The target was the UPF0251 protein ENM09_05515, or possibly a single domain of it, and the binder was a nanobody of 121 residues. The site centred on a short stretch where the target runs from a helix through a loop into a strand, together with a helix end further along its chain.

Target sequence: MPRPRICRRVGFRPNVTYFKPAGMRIIDLDESILTVDEFEAVRLKDLLGLEQEECAKKMNISQPTFHRLIISARKKIADAIINGKAIKIEGGNFRFRR

Starting nanobody: QVQLVESGGGLVQAGGSLRLSCAASGFTFSTKPMYWYRQAPGKEREWVAAISPSGDRTRYADSVKGRFTISRDNAKNTVYLQMNSLKPEDTAVYYCNVRERRGGYSPIHYWGQGTQVTVSA

In silico complex, binder last:
């Protein structure tokens, strides 16, 4: 059996949770769902530039788990930018840091 | 492969109601807007209704506002069109539609085979 999912620690609450191409109606947009834990992975690795081991430690997950998460997150962001989709930030397996 | 299968059409008297269904497969249904169109004999296909991926936003053609309601069930990969207060002018083949958006290109449209709605006076 795979290990049960452990809540990923998130150090930053998203302020804005919906991004869309300008000049397109919301009703006509495909949505790319970026989960809150995927959002955190991008923040730590790609915005703050931390090494993958440190990112994984801050999120309380393994390095292989972090690697899968960041790859998934990057693909969703690229898809939305290239294909003109809305990005909605919601869901995922996480808890905010206290 | 994208597949759309409409059902629920039929013959109904003016003032009556019908509920159309469209079963979708071959794509991630919950992330895509869905559309209903219709085509009367000898006329161009016309847009009828749209619904956002989550189902929280809808739009309608002026000719059907207040009479038709689009809805969706993302767990069943199905979009619906509830048609009330039907008029003979609503007689058409009804199609559901999904679009594939590609960066820098016009969207690709996918259509079902359609379901006939006939409204008698």
């Amino acid at each position: 059996m795979p290990r049960p999912r452990i809540c990923r620690r998130v150090g930053f609450r998203p302020n804005v949770t919906y991004f869309k191409p300008a000049g397109m109606r919301i009703i006509d947009l495909d949505e790319s769902i970026l989960t809150v834990d995927e959002f955190e992975a991008v923040r730590l690795k790609d915005l703050l530039g931390l090494e993958q081991e440190e990112c994984a430690k801050k999120m309380n997950i393994s390095q292989p788990t972090f690697h899968r998460l960041i790859i998934s997150a990057r693909k969703k962001i690229a898809d939305a930018i290239i294909n003109g989709k809305a990005i909605k930030i919601e869901g995922g397996n996480f808890r905010f840091r206290r | 492969q994208v597949q759309l299968v409409e059902s629920g059409g039929g013959l109904v008297q003016a003032g009556g109601s019908l509920r159309l269904s469209c079963a979708a497969s071959g794509f991630t249904f919950s992330t895509k807007p869905m559309y209903w169109y219709r085509q009367a004999p000898g006329k161009e296909r016309e847009w009828v209704a749209a619904i956002s991926p989550s189902g929280d936003r809808t739009r309608y053609a002026d000719s059907v506002k207040g009479r038709f309601t689009i809805s969706r069930d993302n767990a069943k990969n199905t979009v619906y069109l509830q048609m009330n207060s039907l008029k003979p002018e609503d007689t058409a083949v009804y199609y559901c539609n999904v679009r594939e958006r590609r960066g820098g290109y016009s969207p690709i449209h996918y259509w079902g085979q359609g379901t006939q709605v006939t409204v008698s006076a």

All structures and outcomes described here were computed, and remain plausible predictions without experimental confirmation. Residues are numbered sequentially along each chain, not by an antibody scheme. Every swap was made in the nanobody, and each mutant was compared with the baseline, the best design up to that point.

In the starting complex, CDR1 lay along target residues I27 to E31, CDR2 met target I26, I27 and E31, and CDR3 reached target D28 and N83.

The first mutant, T31D with P33Y and G103M, was predicted to destabilize the complex severely. No reliable pose emerged. Binder T31 had paired its backbone with target E31, so aspartate may have brought like charges together, while tyrosine demanded more room than the proline resting on target I27 to D30.

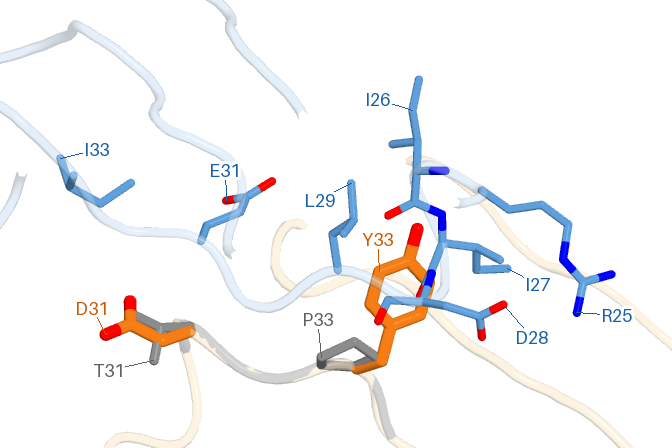
P33Y and T31D laid onto the earlier pose near target I27, D28, L29 and E31, with old side chains gray, new ones orange and target residues blue. Here and below, any dashes link polar atoms that lie close in one sampled model; some don't hold up in repeat predictions, and the text doesn't count them.

S54F with G103S was also predicted to be strongly destabilizing, and left the pose uncertain. Binder S54 had made no lasting contact, whereas the backbone of binder G103 had hydrogen-bonded to target N83. Glycine's flexibility may have permitted that bond, although the added phenylalanine could equally have been responsible.

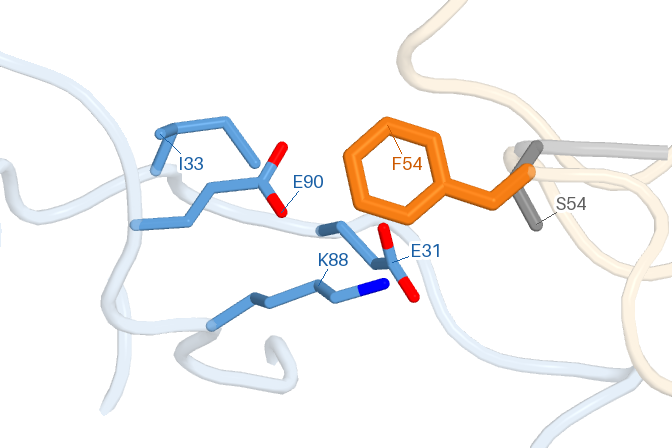
S54F near target E31, I33, K88 and E90.

Combining Y35L and R102G was predicted to destabilize the complex. Leucine could not reproduce the hydrogen bond from binder Y35 to target D28, and binder R102 had only grazed target N83. Losing the bond was a plausible cause, but the mutant had no dependable pose to confirm it.

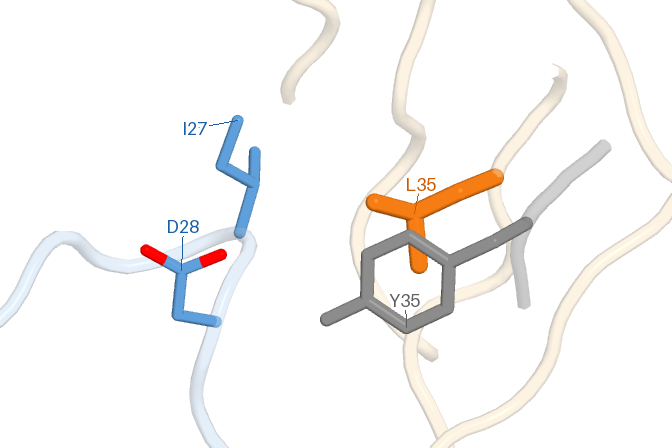
Y35L with target I27 and D28.

A large predicted destabilization followed S52W, P53K and R57V. The original residues had rested against target I27, E31 and I26, respectively, and the mutant could not be placed with confidence. Tryptophan and lysine may have been too large to replace compact residues so close to the target.

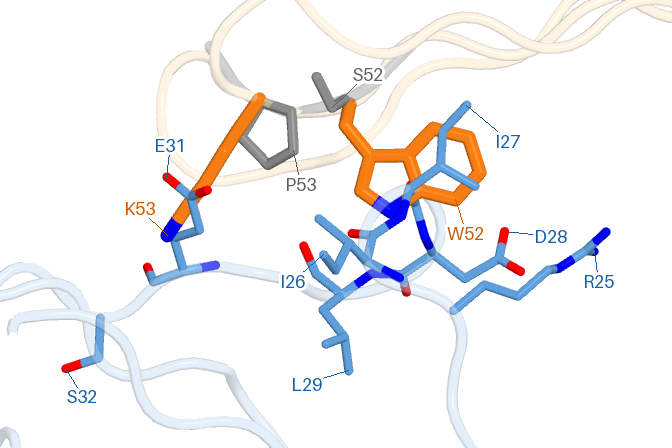
S52W and P53K laid onto the earlier pose beside target R25 to S32.

R57L, Y105N and S106Y together left the predicted stability essentially unchanged, and were not retained. Leucine kept the arginine's contact with target I26 and extended it to I27, as suits a nonpolar side chain, but binder K32 stopped packing against target D30. Neither CDR3 position engaged the target steadily before or after.

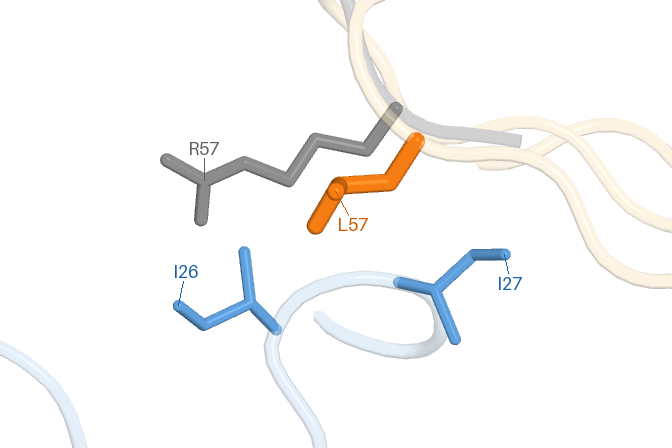
R57L against target I26 and I27.

The mutant carrying P53Y, R57N and G103T was predicted to make the complex less stable. It altered the residues touching target E31, I26 and N83 all at once, and without a trustworthy pose the loss could not be traced to any one of them.

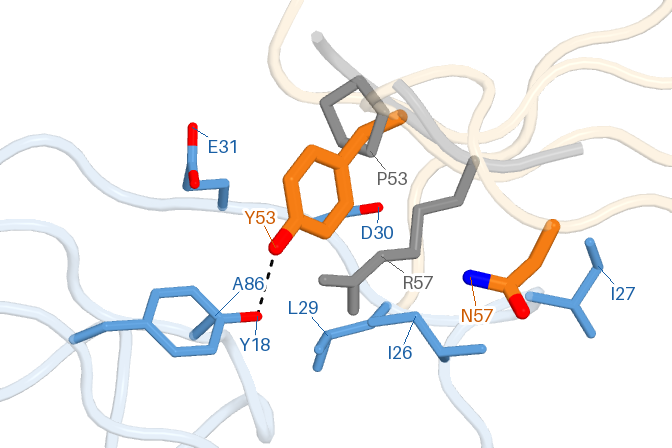
P53Y and R57N near target Y18, I26, I27 and E31.

Pairing S54G with G103P was likewise predicted to destabilize the complex, and gave no clear pose. Position 54 had offered no stable contact to lose. Proline, however, restricts the backbone and lacks an amide hydrogen, either of which could have disturbed the bond from binder G103 to target N83.

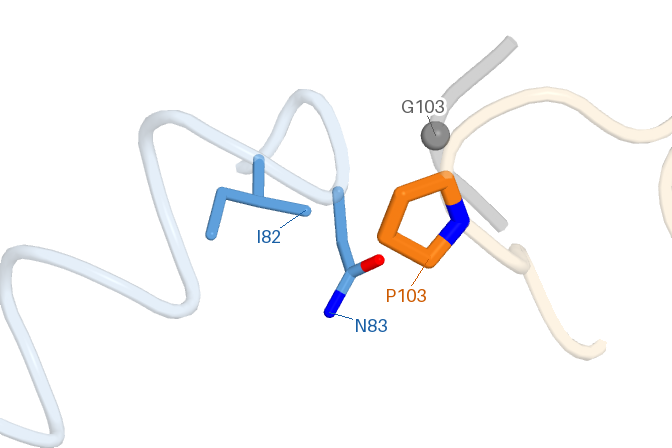
G103P laid onto the earlier pose beside target I82 and N83.

Y35H, I51L and P53H lowered the predicted stability. Binder Y35 had bonded to target D28, I51 had brushed target I27, and P53 had lain against target E31. One histidine may have been too short to keep the bond and the other too bulky for the proline's place, though the mutant's pose was unresolved.

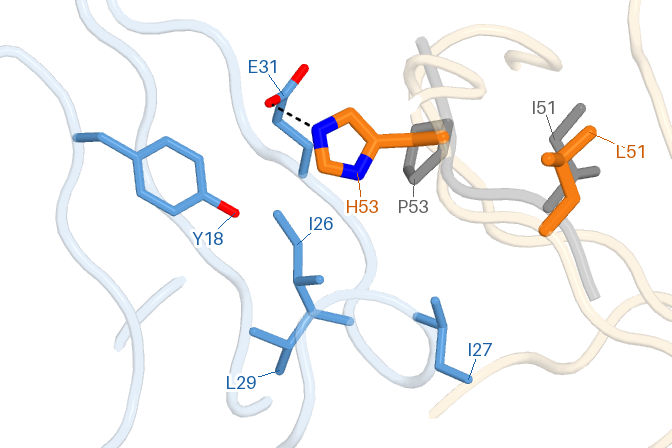
P53H and I51L near target Y18, I27, L29 and E31.

P33V with R101L was predicted to stabilize the complex and became the baseline. Valine stayed against target D28 and L29 and added a backbone hydrogen bond to target D30, plausibly through the amide hydrogen that proline lacks. Leucine gave up the arginine's bond to the target D28 backbone and settled against target N83 and K85. Binder R99 took over that bond and formed a salt bridge with target D30, while positions 33 and 52 loosened their hold on target I27. The gain may therefore have come partly from a residue that was never swapped.

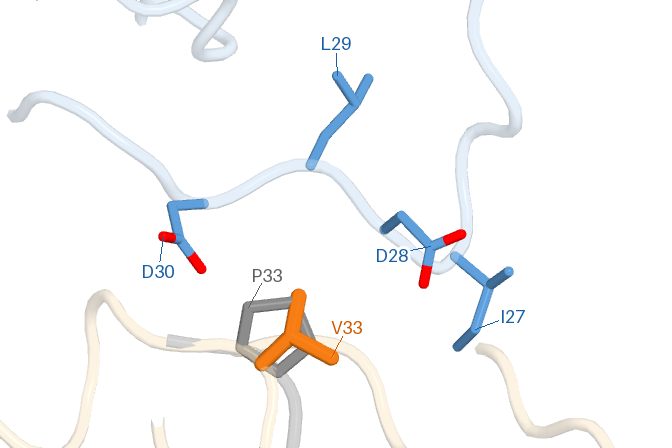
P33V with target I27, D28, L29 and D30.

The swaps P53V, R57D and T58I were predicted to stabilize the complex further, and all were carried forward. The contacts did not explain why: position 53 still met target E31, position 57 still met target I26, and position 58 still only skimmed target I27. Replacing arginine with aspartate may have eased repulsion in a region where binder R59 lay close to target R25.

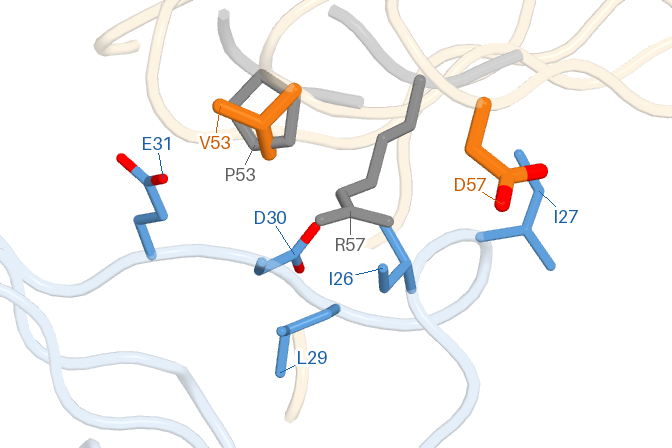
P53V and R57D with target I26, I27 and E31.

With I51F, R99K and G103F, predicted stability fell sharply and no convincing pose remained. Lysine preserved the charge of binder R99, but not the branched guanidinium group suited to holding both the target D28 backbone and D30. The phenylalanines also added bulk at positions near target I27 and N83, so the cause remained open.

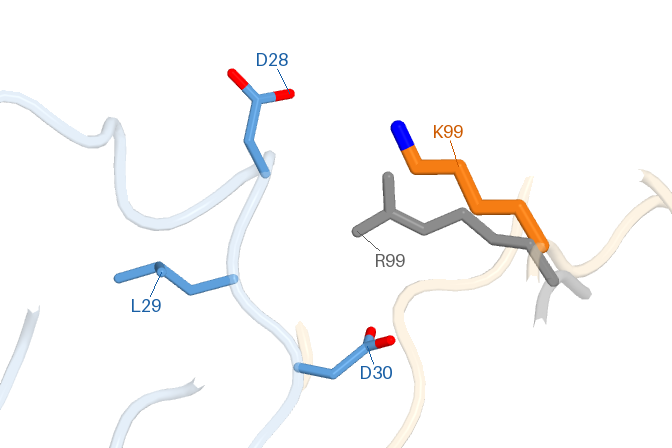
R99K near target D28, L29 and D30.

A50V, S52I and V53K were predicted to destabilize the complex greatly. Binder A50 and S52 had been small residues facing target I27, and V53 had touched target E31. Enlarging all three may have crowded the surface, outweighing any attraction between lysine and glutamate, but the mutant could not be positioned reliably.

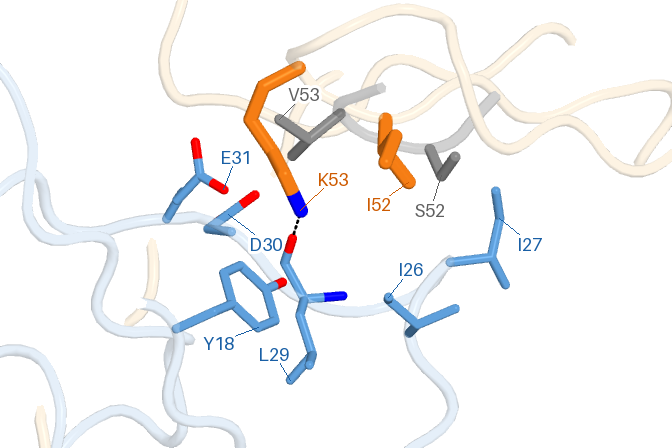
V53K and S52I near target I26, I27 and E31.

For K32R, D57Q and R99L, the prediction was a major destabilization. Arginine kept the lysine's salt bridge to target D30 but not its packing. Glutamine reached target I27 as well as I26, and binder S52 regained I27, while binder L101 left target K85. Leucine at 99 could form neither of the arginine's polar links to target D28 and D30, which was probably the main cost.

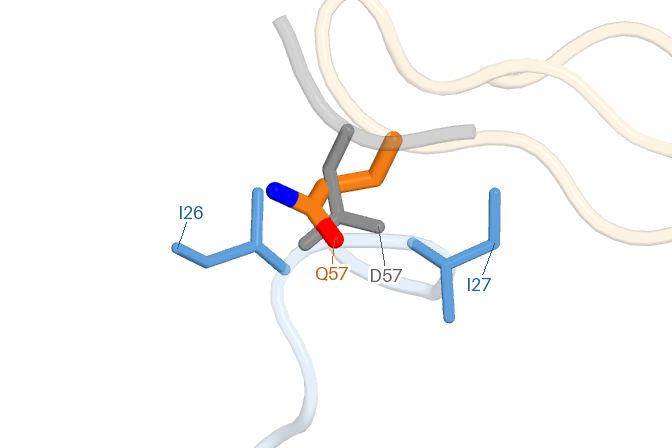
D57Q with target I26 and I27.

The combination of S54A, D56N and S106G was predicted to stabilize the complex and was adopted as the baseline. Positions 54 and 106 remained without steady contacts, and the new asparagine came only lightly against target I26. The larger changes lay nearby: binder S52 packed against target I26 and I27, and binder D57 hydrogen-bonded to the target I27 backbone, although binder V33 lost target L29. The swaps thus seemed to act indirectly, perhaps by reseating CDR2.

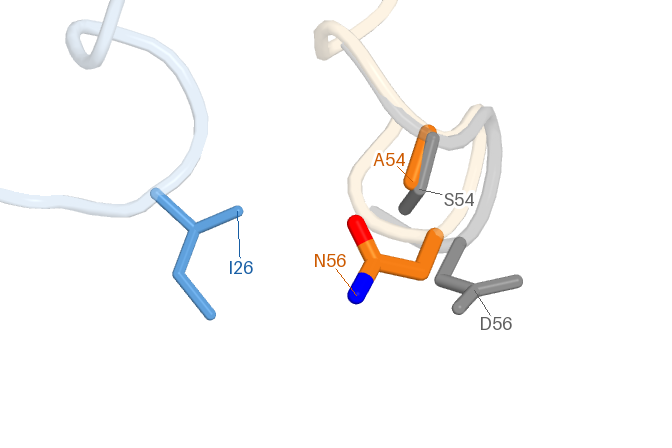
D56N and S54A near target I26.

V53Y with L101K was predicted to destabilize the complex. Tyrosine broadened the valine's contact with target E31 to include L29 and D30, and hydrogen-bonded to target Y18. Lysine kept the leucine's packing on target N83 and bonded to the backbone at target D28 and N83. Binder R99, however, lost its links to target D28 and D30, possibly displaced by the lysine. The new contacts evidently did not compensate.

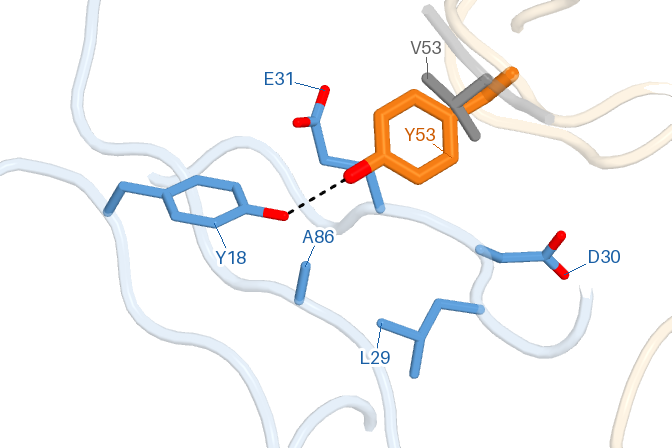
V53Y among target Y18, L29, D30 and E31.

Introducing T31D, K32E and A50P was predicted to be severely destabilizing, with no credible pose. Binder T31 had lain against target E31 and I33, and K32 had formed a salt bridge with target D30, so the new carboxylates probably faced repulsion from an acidic patch. Proline may also have distorted the strand where binder A50 met target I27.

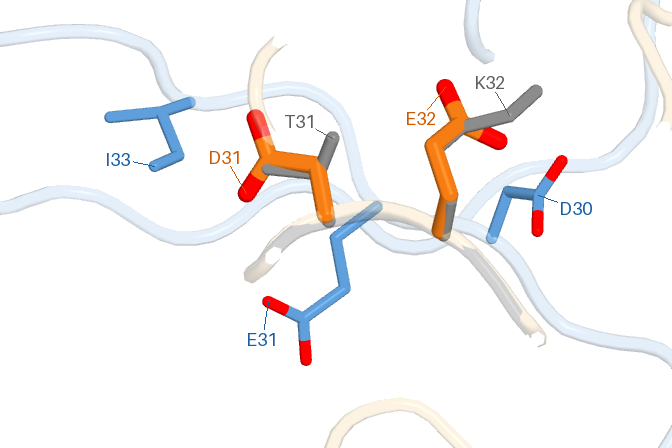
T31D and K32E laid onto the earlier pose near target D30, E31 and I33.

D57P and L101A produced a steep drop in predicted stability. Proline still packed against target I26 and I27 but lost the aspartate's hydrogen bond, and alanine still touched target N83. Binder V33 gained target D28 and L29, whereas binder S52 lost target I26 and R99 again lost both polar links. Those links had now been absent with arginine, lysine and alanine at 101, suggesting that leucine helped to position R99.

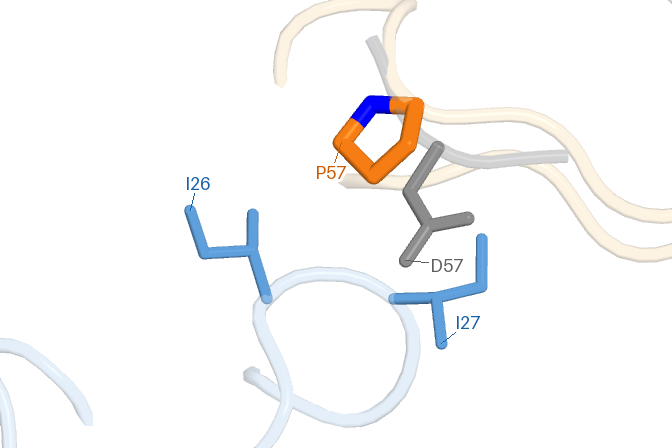
D57P against target I26 and I27.

The mutant with A50V, R99Y and L101I was predicted to destabilize the complex heavily, and its pose was indeterminate. Tyrosine removed the charge that binder R99 had paired with target D30. The branched valine and isoleucine may also have fitted less well against target I27 and N83, respectively.

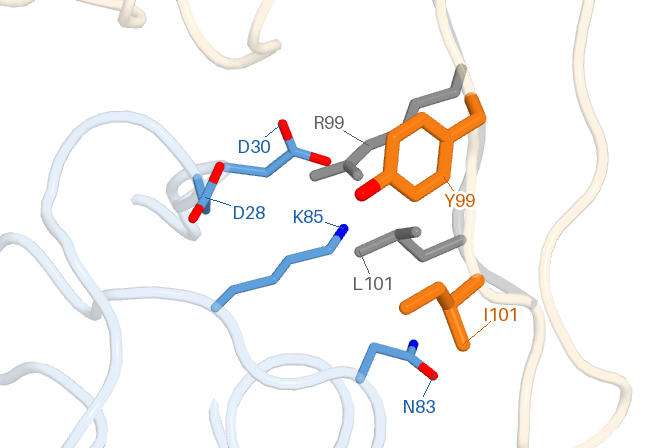
L101I and R99Y near target D28, D30, N83 and K85.

Predicted stability was also far lower with T31R, K32Y and V33P, for which no firm pose was found. Arginine replaced the compact threonine beside target E31, tyrosine removed the salt bridge to target D30, and proline could not donate a backbone hydrogen bond to that same aspartate. Together they probably unseated CDR1.

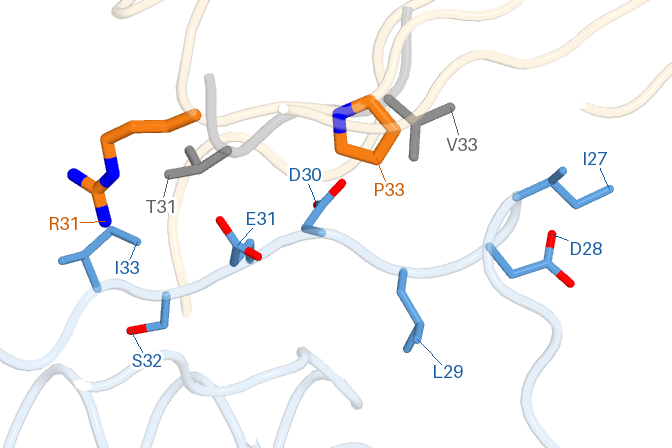
T31R and V33P laid onto the earlier pose along target I27 to I33.

The best design overall carried P33V, P53V, S54A, D56N, R57D, T58I, R101L and S106G. It was predicted to form a far more stable complex than the starting nanobody, with a confidently modelled interface.

Final sequence: QVQLVESGGGLVQAGGSLRLSCAASGFTFSTKVMYWYRQAPGKEREWVAAISVAGNDIRYADSVKGRFTISRDNAKNTVYLQMNSLKPEDTAVYYCNVRELRGGYGPIHYWGQGTQVTVSA

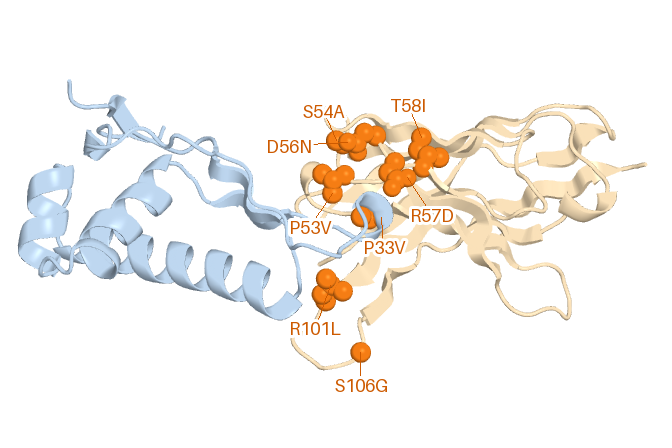
The whole final complex, with the target pale blue, the binder pale orange and side chains that differ from the start as orange spheres.

The predictions favored a binder that met the target's acidic D28 to E31 stretch with positive charge and backbone hydrogen bonds. Binder R99 held the target D28 backbone and D30, binder K32 supplied another salt bridge to D30, and binder T31 and V33 bonded through their backbones to target E31 and D30. Against the hydrophobic target I26 and I27, they favored small side chains at binder 50 and 52, and an aspartate at 57 that both packed and hydrogen-bonded, with R59 packing alongside. Compact valine suited binder 53 beside target E31, while leucine at 101 and glycine at 103 suited target N83.

The predictions weighed against acidic residues at binder 31 and 32, bulk at 50, 52 and 53, loss of Y35, and any tested replacement of R99 or G103. Because swaps always came in groups, these preferences are inferences about individual positions. Above all, new contacts were not favored when they came at the expense of the polar network around target D28 and D30.